A binder to this site on bacterial ribosome-binding factor A must solve a mixed chemical problem. Helices and strands present hydrophobic side chains that are favorable to bury, but among them lie threonine hydroxyls, backbone groups and acidic loop residues, which need new partners if they lose their water. The binder here is a nanobody.

Target sequence: MQTTRQNRISRLIQTDLGDIFVKEMKAALGASLVTVTKVRVTPDLSIARIYVSIFPIGDTTKERVMQAIDDHSGDIRRRLGLREGKQLRIIPHLEFYLDDSLDYIENIERLLKS

Starting nanobody: QVQLQESGGGLVQPGGSLRLSCAASGSSISNFLLGWYRQDPGKGRELVALINQYGMTVYAGSVKGRFTISRDNAKNTVYLEMSSLKPEDTAVYYCNAFRVGSRSPDGLFWGQGTQVTVSS

This is the structural model for those sequences.
Amino acid sequence: MQTTRQNRISRLIQTDLGDIFVKEMKAALGASLVTVTKVRVTPDLSIARIYVSIFPIGDTTKERVMQAIDDHSGDIRRRLGLREGKQLRIIPHLEFYLDDSLDYIENIERLLKS
Amino acid sequence: QVQLQESGGGLVQPGGSLRLSCAASGSSISNFLLGWYRQDPGKGRELVALINQYGMTVYAGSVKGRFTISRDNAKNTVYLEMSSLKPEDTAVYYCNAFRVGSRSPDGLFWGQGTQVTVSS
Repeated sequence: MQTTRQNRISRLIQTDLGDIFVKEMKAALGASLVTVTKVRVTPDLSIARIYVSIFPIGDTTKERVMQAIDDHSGDIRRRLGLREGKQLRIIPHLEFYLDDSLDYIENIERLLKS
Repeated sequence: QVQLQESGGGLVQPGGSLRLSCAASGSSISNFLLGWYRQDPGKGRELVALINQYGMTVYAGSVKGRFTISRDNAKNTVYLEMSSLKPEDTAVYYCNAFRVGSRSPDGLFWGQGTQVTVSS
């Protein structure tokens, strides 16, 4: 369970990551839809765990899209720092995890198409 | 917990335009993945467009460039702007909302559908 400060920082990160993905990651993400579903920060604010759901579009997979996110994690963190530097003294290191919540929708779509 | 009501369907000539609306009640849509699906009689529903809480969009290939999904969180409404309509676009159109982060069917909601007919 996160504190009020952890929750505020988590919401800030979730919002700014969405903006980064929409505006600055289009080449890396391609046509795929990437949703940050949850952010949890450690109590010392050194690590942010970022959960993403991926709806892959085109000739790709959610694993390939996740690899692209991981490959750009340093750049994503740098861009996060540019947005949050006045609010946060230290920008947490980012860990990205797949979240299967959107897979439920994909399973429904497969059932509806069959 | 969330109720969805589509409107804006109707009869339109080929090449025409329509704007579908889907009004949500019961909860804010701001933390939802929203979409439009369509269905021909006797077939399954097919994805038309999705929009996430950040405004990222995806479109079925058959509608890309002609349809635009958008959301207005202040009005609790999702839209589908349809242009250059073809007879093949004739279907019942359904809006759909999925609560971001949900792992259960309780986070998934469907509207009742609105008929779009493209015919001269």

All structures and effects described here come from computation, and none from experiment. Each step makes a change to the reference, meaning the best design so far, and is judged against it. Residues are numbered sequentially along each chain, not by an antibody scheme.

## Step 1: L108V

L108V, in CDR3, leaves predicted affinity about where it was. Binder Leu108 rests against Tyr104 and Ile108 of a target helix, whereas the shorter valine only grazes Tyr104. Elsewhere, binder Val58 gains contact with target Phe55. Either the lost packing matters little or this gain offsets it. The starting design remains the reference.

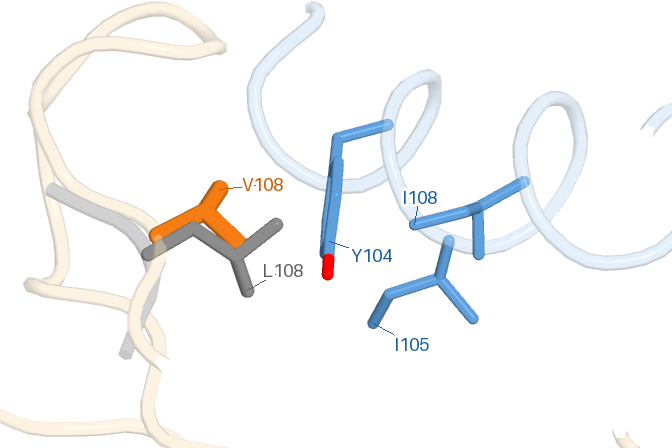
L108V is shown with the old side chain in gray, the new one in orange, and target Tyr104, Ile105 and Ile108 in blue. In every panel, a dashed line is a polar contact in that particular model; a bond that most other predictions lack is treated as absent in the text.

## Step 2: L33I

The CDR1 change L33I is predicted to improve binding. The binder's leucine only brushes target Leu33, Leu102 and Ile105, while isoleucine settles against target Thr35 and Leu102. Binder Leu50 and Val58 also gain contacts, with target Leu33 and Ser32 respectively. The two isomers are equal in size, so the benefit probably comes from shape, with isoleucine branching nearer the backbone. This variant becomes the reference.

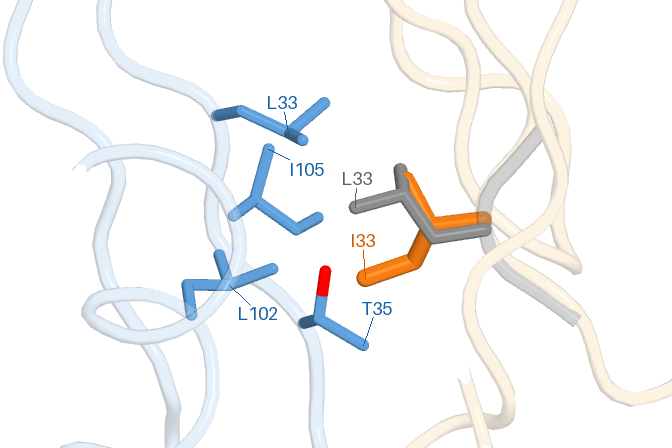
L33I is shown with target Leu33, Thr35, Leu102 and Ile105.

## Step 3: F98K

With F98K, in CDR3, predicted affinity falls sharply. Binder Phe98 lies against Ser101, Leu102 and Ile105 on a target helix, but the lysine variant cannot be placed reliably on the target. A likely reason is that a flexible, charged chain is a poor substitute for a ring covering a largely nonpolar patch. Phenylalanine stays.

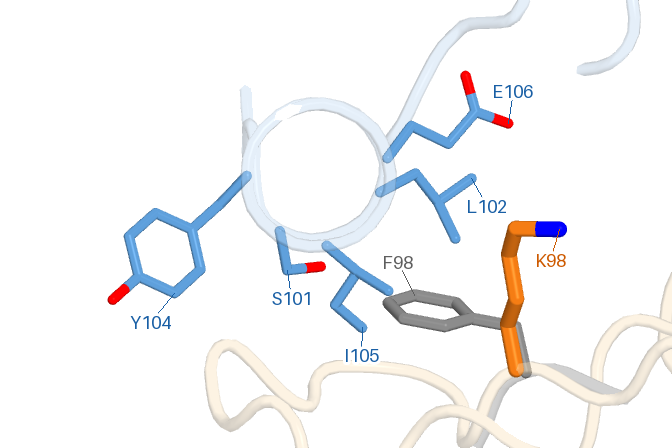
F98K is shown with target Ser101, Leu102, Tyr104, Ile105 and Glu106.

## Step 4: F98G

F98G is expected to hurt greatly. The ring's contacts with target Ser101, Leu102 and Ile105 vanish, and the nanobody adopts a different pose, in which its Gly98 backbone hydrogen-bonds to target Tyr104. Glycine adds no charge, so this step and the previous one together suggest that the ring's packing itself holds the binder in place. The reference is unchanged.

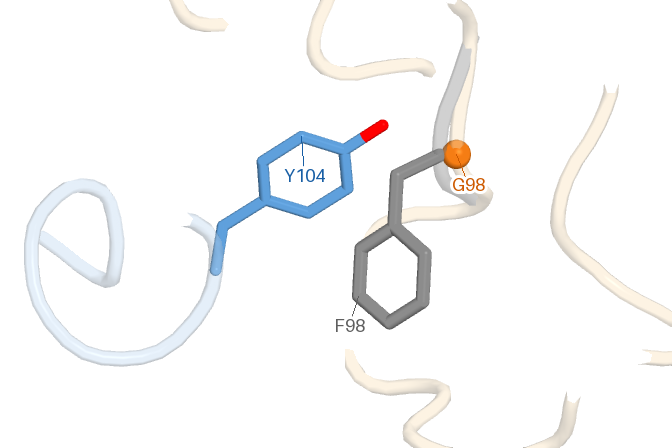
F98G is shown near target Tyr104, with the old binder laid onto the new pose.

## Step 5: V100H

The predicted effect of V100H, in CDR3, is strongly negative. Binder Val100 sits against Thr35 and Thr37 on a target strand, and with histidine no dependable model of the complex emerges. Threonines offer small nonpolar surfaces that suit valine, and a larger, polar ring may not fit there. Valine is retained.

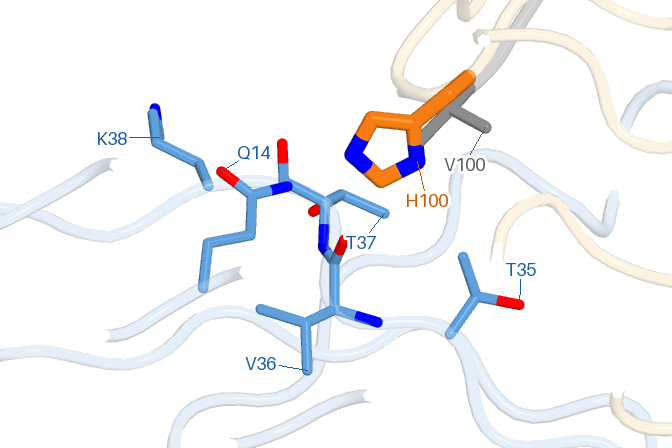
The V100H variant is laid onto the earlier design's pose, near target Gln14, Thr35, Val36, Thr37 and Lys38.

## Step 6: R103F

A nanobody carrying R103F in CDR3 is predicted to bind much more weakly. Binder Arg103 forms salt bridges with target Asp99 and Asp100 and leans on Ser101. Phenylalanine meets target Leu102 instead, and the pose shifts, rearranging the contacts of binder Ile33, Tyr37, Leu50 and Val58. New hydrophobic contact apparently cannot replace charge pairing with the acidic loop. The change is discarded.

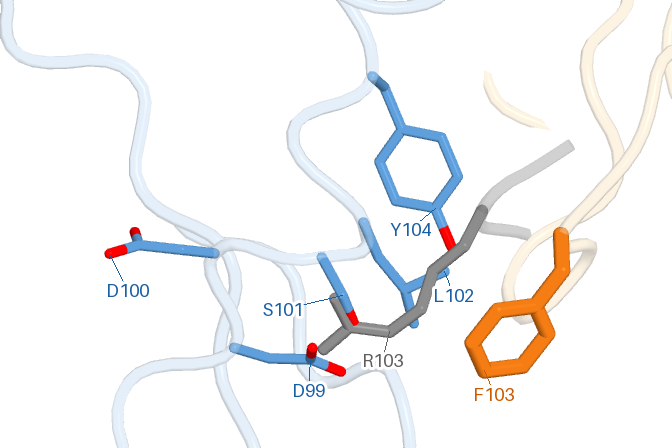
R103F is shown with target Asp99, Asp100, Ser101, Leu102 and Tyr104.

## Step 7: Q53N

Q53N, in CDR2, is expected to help. Binder Gln53 hydrogen-bonds to the backbone of target Val36, whereas asparagine, one methylene shorter, makes only slight contact with target Thr35. These contacts do not explain the gain, but they show that losing a modelled hydrogen bond need not worsen a design. The reference now carries L33I+Q53N.

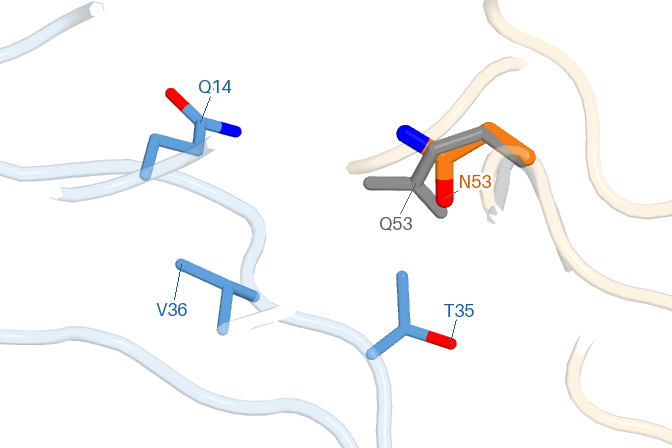
Q53N is shown with target Gln14, Thr35 and Val36.

## Step 8: I33L

I33L, which restores the original CDR1 residue, is predicted to impair binding. Isoleucine's packing against target Thr35 and Leu102 gives way to glancing contact with target Leu33 and Leu102. This mirrors step 2, so the preference for isoleucine holds with either glutamine or asparagine at binder position 53. Isoleucine stays.

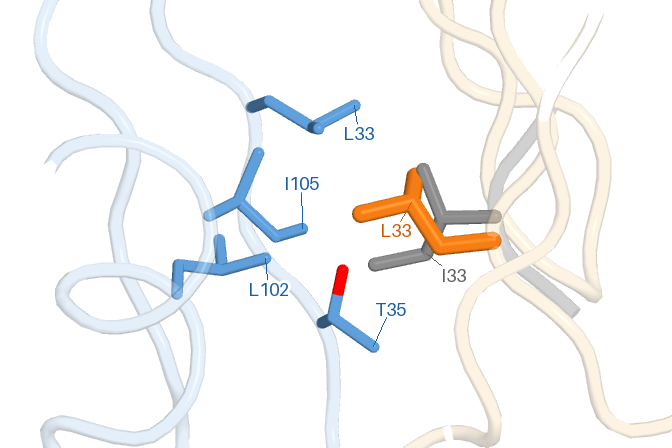
I33L is shown with target Leu33, Thr35, Leu102 and Ile105.

## Step 9: T57V

The predicted effect of T57V, in CDR2, is negligible. The change swaps a hydroxyl for a methyl group while preserving shape, and both residues merely skim target Leu33. With so little contact, extra hydrophobicity probably has little to act on. The reference keeps threonine.

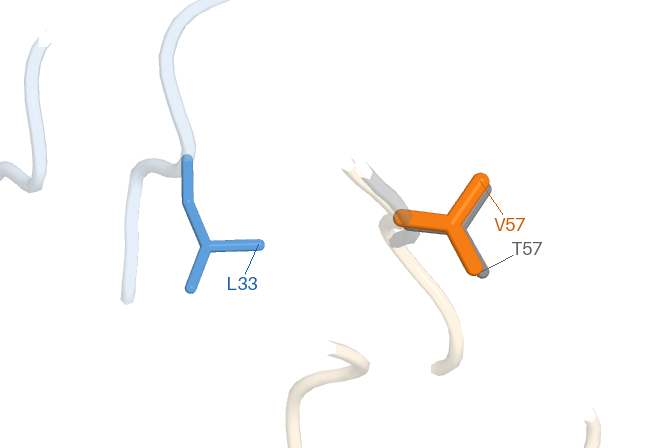
T57V is shown with target Leu33.

## Step 10: V58A

Predicted affinity rises with V58A, also in CDR2. Binder Val58 contacts target Ser32, Leu33 and Ile57, and alanine keeps the hydrophobic partners while releasing the serine. Meanwhile, binder Leu108 trades target Ile108 for Ile105. A smaller side chain may ease crowding against the target's loops, although the contacts do not establish this. The reference becomes L33I+Q53N+V58A.

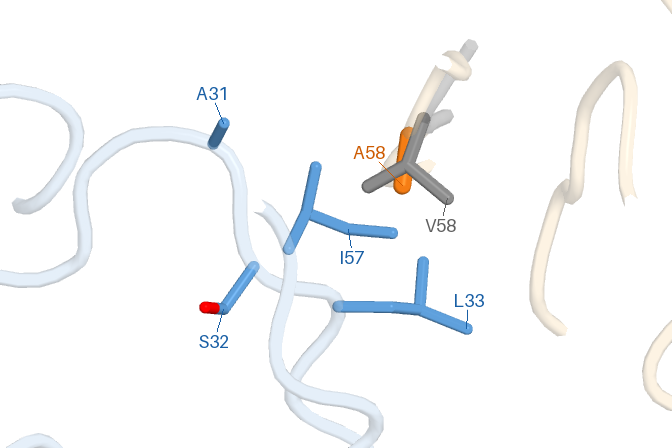
V58A is shown with target Ala31, Ser32, Leu33 and Ile57.

## Step 11: L50V

L50V, in CDR2, is expected to hurt. Leucine and valine both contact target Leu33 and Phe55, so no lost partner accounts for the result. The shorter valine may simply fill the space against this hydrophobic strand surface less completely. Leucine is retained.

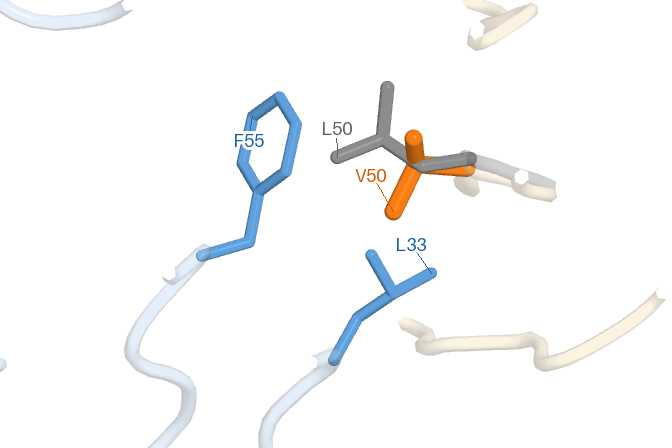
L50V is shown with target Leu33 and Phe55.

## Step 12: L108I

With L108I, the nanobody is predicted to bind about as tightly as the reference. Both isomers lie against target Ile105. Together with step 1, this suggests that the position accepts aliphatic side chains of differing shape. The change is not carried forward.

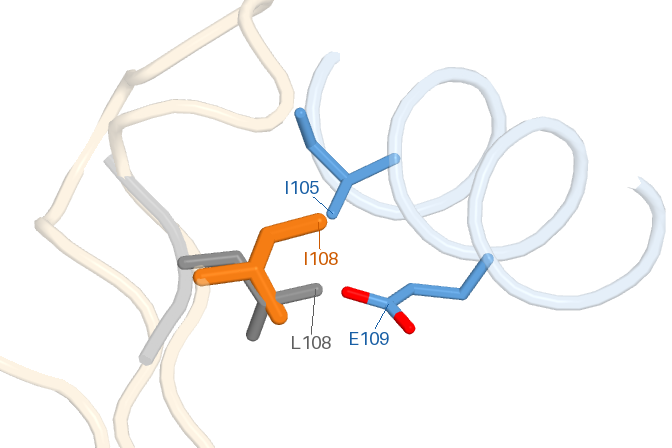
L108I is shown with target Ile105 and Glu109.

## Step 13: Y54N

Y54N, in CDR2, makes little difference to predicted affinity. Binder Tyr54 covers target Gly18, Phe21, Val22 and Thr35 and hydrogen-bonds to the backbone of target Val34 and Val36. Asparagine retains only the contact with Gly18, and the contacts leave unexplained why so large a loss is tolerated. The reference keeps tyrosine.

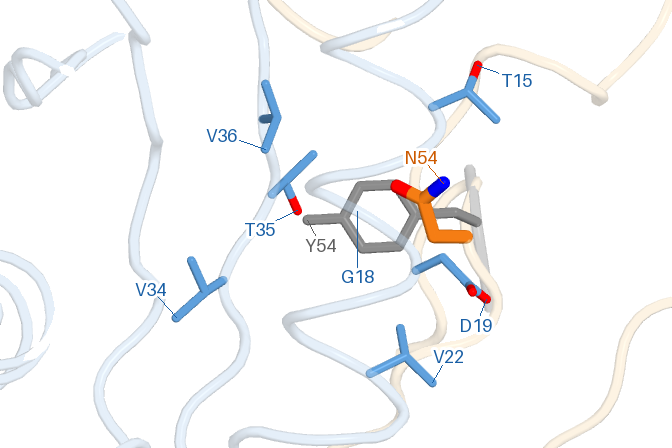
Y54N is shown with target residues including Gly18, Val22, Val34, Thr35 and Val36.

## Step 14: N52V

The CDR2 change N52V is predicted to impair binding severely. Binder Asn52 fits against target Leu33 and Thr35 and hydrogen-bonds to Thr35 and the backbone of target Val34. The valine variant yields no trustworthy bound arrangement. Its side chain cannot form hydrogen bonds, so it would probably leave the strand's polar groups without partners. Asparagine stays.

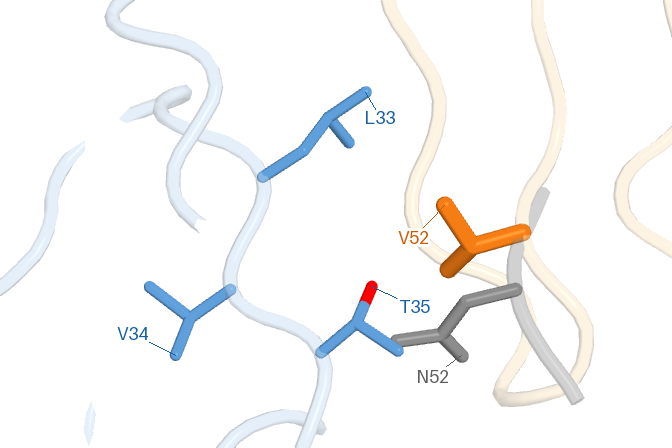
N52V is shown with target Leu33, Val34 and Thr35.

## Step 15: L50F

Predicted affinity falls steeply with L50F. Phenylalanine contacts target Leu33 and Phe55 just as leucine does, so the partners again offer no explanation. Since both a smaller and a larger hydrophobic residue fare worse, the space seems matched to leucine, with excess bulk the more costly mismatch. The reference stands.

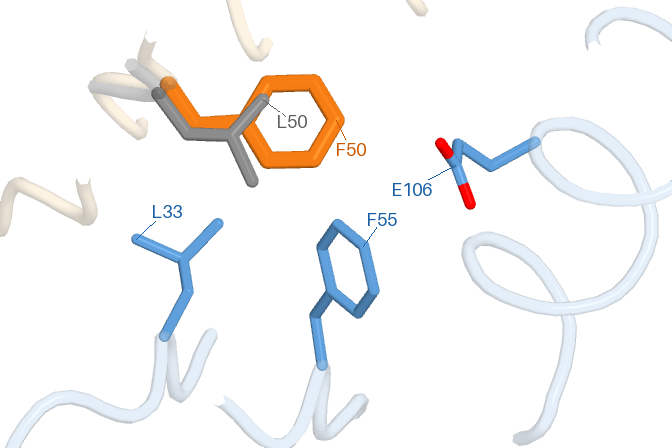
L50F is shown with target Leu33, Phe55 and Glu106.

## Step 16: Y54I

Y54I has a strongly negative predicted effect. Isoleucine keeps contact with target Gly18 and Val22 but loses Phe21, Thr35 and the hydrogen bonds to the target backbone. Those losses alone are an unlikely cause, because asparagine loses them too at little cost. More plausibly, a β-branched, wholly nonpolar side chain sits badly beside the strand's polar backbone. Tyrosine is retained.

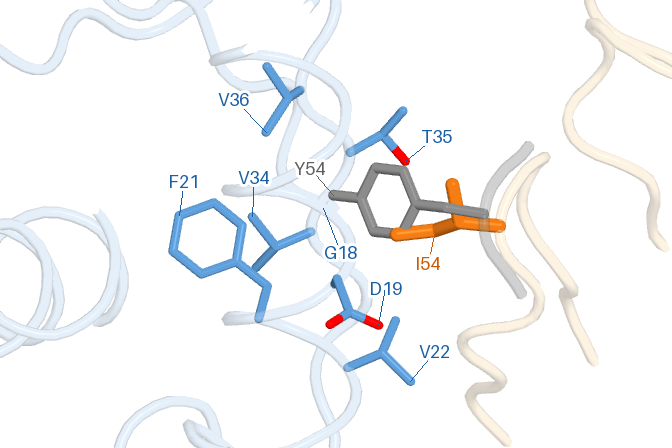
Y54I is shown with target residues including Gly18, Phe21, Val22, Val34, Thr35 and Val36.

## Step 17: R103K

R103K is expected neither to help nor to hurt appreciably. Lysine preserves the salt bridges to target Asp99 and Asp100 and the contact with Ser101, and it also reaches target Tyr104. Binder Leu108 moves from target Ile105 to Ile108. Set beside step 6, this suggests that positive charge matters more than the group that carries it. The reference keeps arginine.

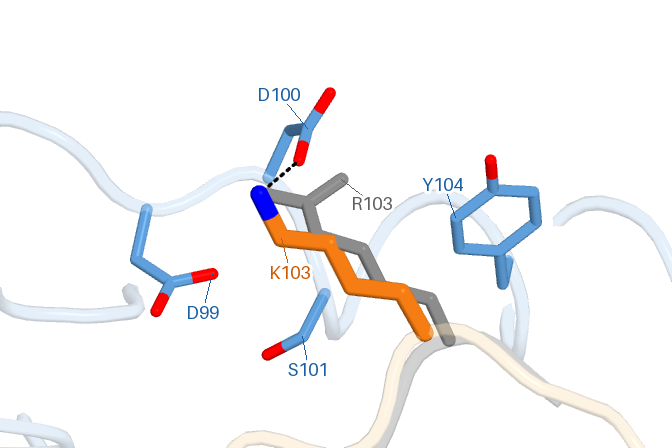
R103K is shown with target Asp99, Asp100, Ser101 and Tyr104.

## Step 18: G101L

With G101L in CDR3, the nanobody is predicted to bind more weakly. Binder Gly101 lies at the fringe of target Thr37, Asp99 and Ser101. Leucine makes firmer contact with Thr37, and binder Leu108 gains target Ile108, but binder Arg103 loses its salt bridge to target Asp100. Glycine may permit a loop shape that positions the arginine, a benefit the added packing does not seem to repay. The change is discarded.

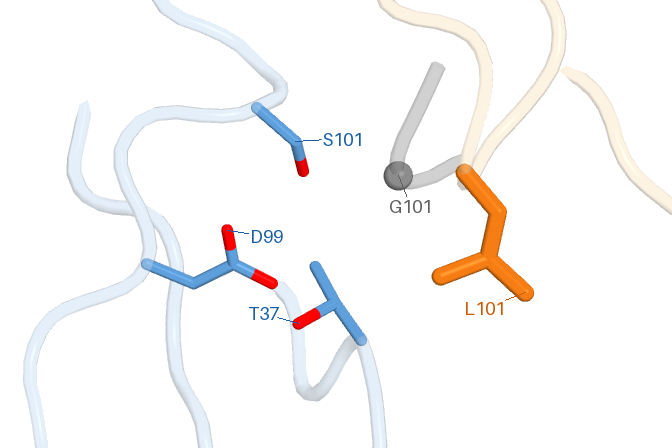
G101L is shown with target Thr37, Asp99 and Ser101.

## The resulting design

The best design overall is L33I+Q53N+V58A. It is predicted to bind much more tightly than the starting nanobody, and its interface is modelled with confidence.

Final sequence: QVQLQESGGGLVQPGGSLRLSCAASGSSISNFILGWYRQDPGKGRELVALINNYGMTAYAGSVKGRFTISRDNAKNTVYLEMSSLKPEDTAVYYCNAFRVGSRSPDGLFWGQGTQVTVSS

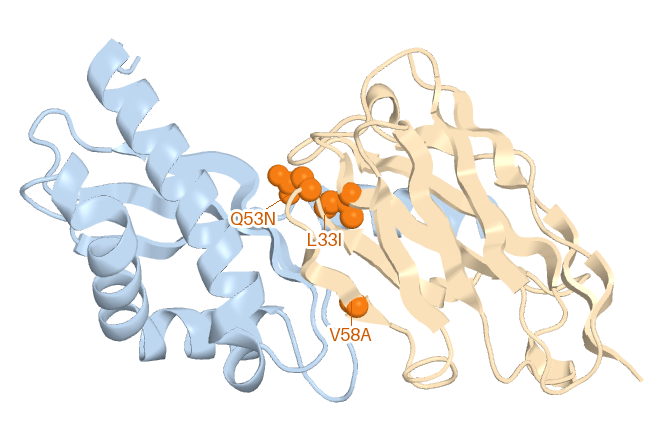
The whole final complex is shown with the target in pale blue, the binder in pale orange, and side chains that differ from the start as orange spheres.

The predictions favor a binder that gives each part of this site its own chemistry. Over the hydrophobic surfaces, they favor the ring of binder Phe98 against target Leu102 and Ile105, and the medium-sized binder Leu50 against target Leu33 and Phe55. Along the target strand bearing Thr35 and Thr37, they favor hydrogen bonding by binder Asn52, with compact, branched packing from binder Ile33 and Val100. Opposite target Asp99 and Asp100, they favor arginine or lysine at binder position 103, with glycine nearby at 101. Binder Met56 also covers target Phe21, Val22, Leu33 and Val34, although its importance is untested.

Elsewhere on the binder, the predictions prefer the shorter asparagine at 53 and alanine at 58, accept tyrosine or asparagine at 54, and tolerate the conservative changes tried at 57 and 108. They argue against removing the ring at 98, resizing the leucine at 50, adding bulk at 100 or 101, and putting purely nonpolar side chains at 52, 54 or 103.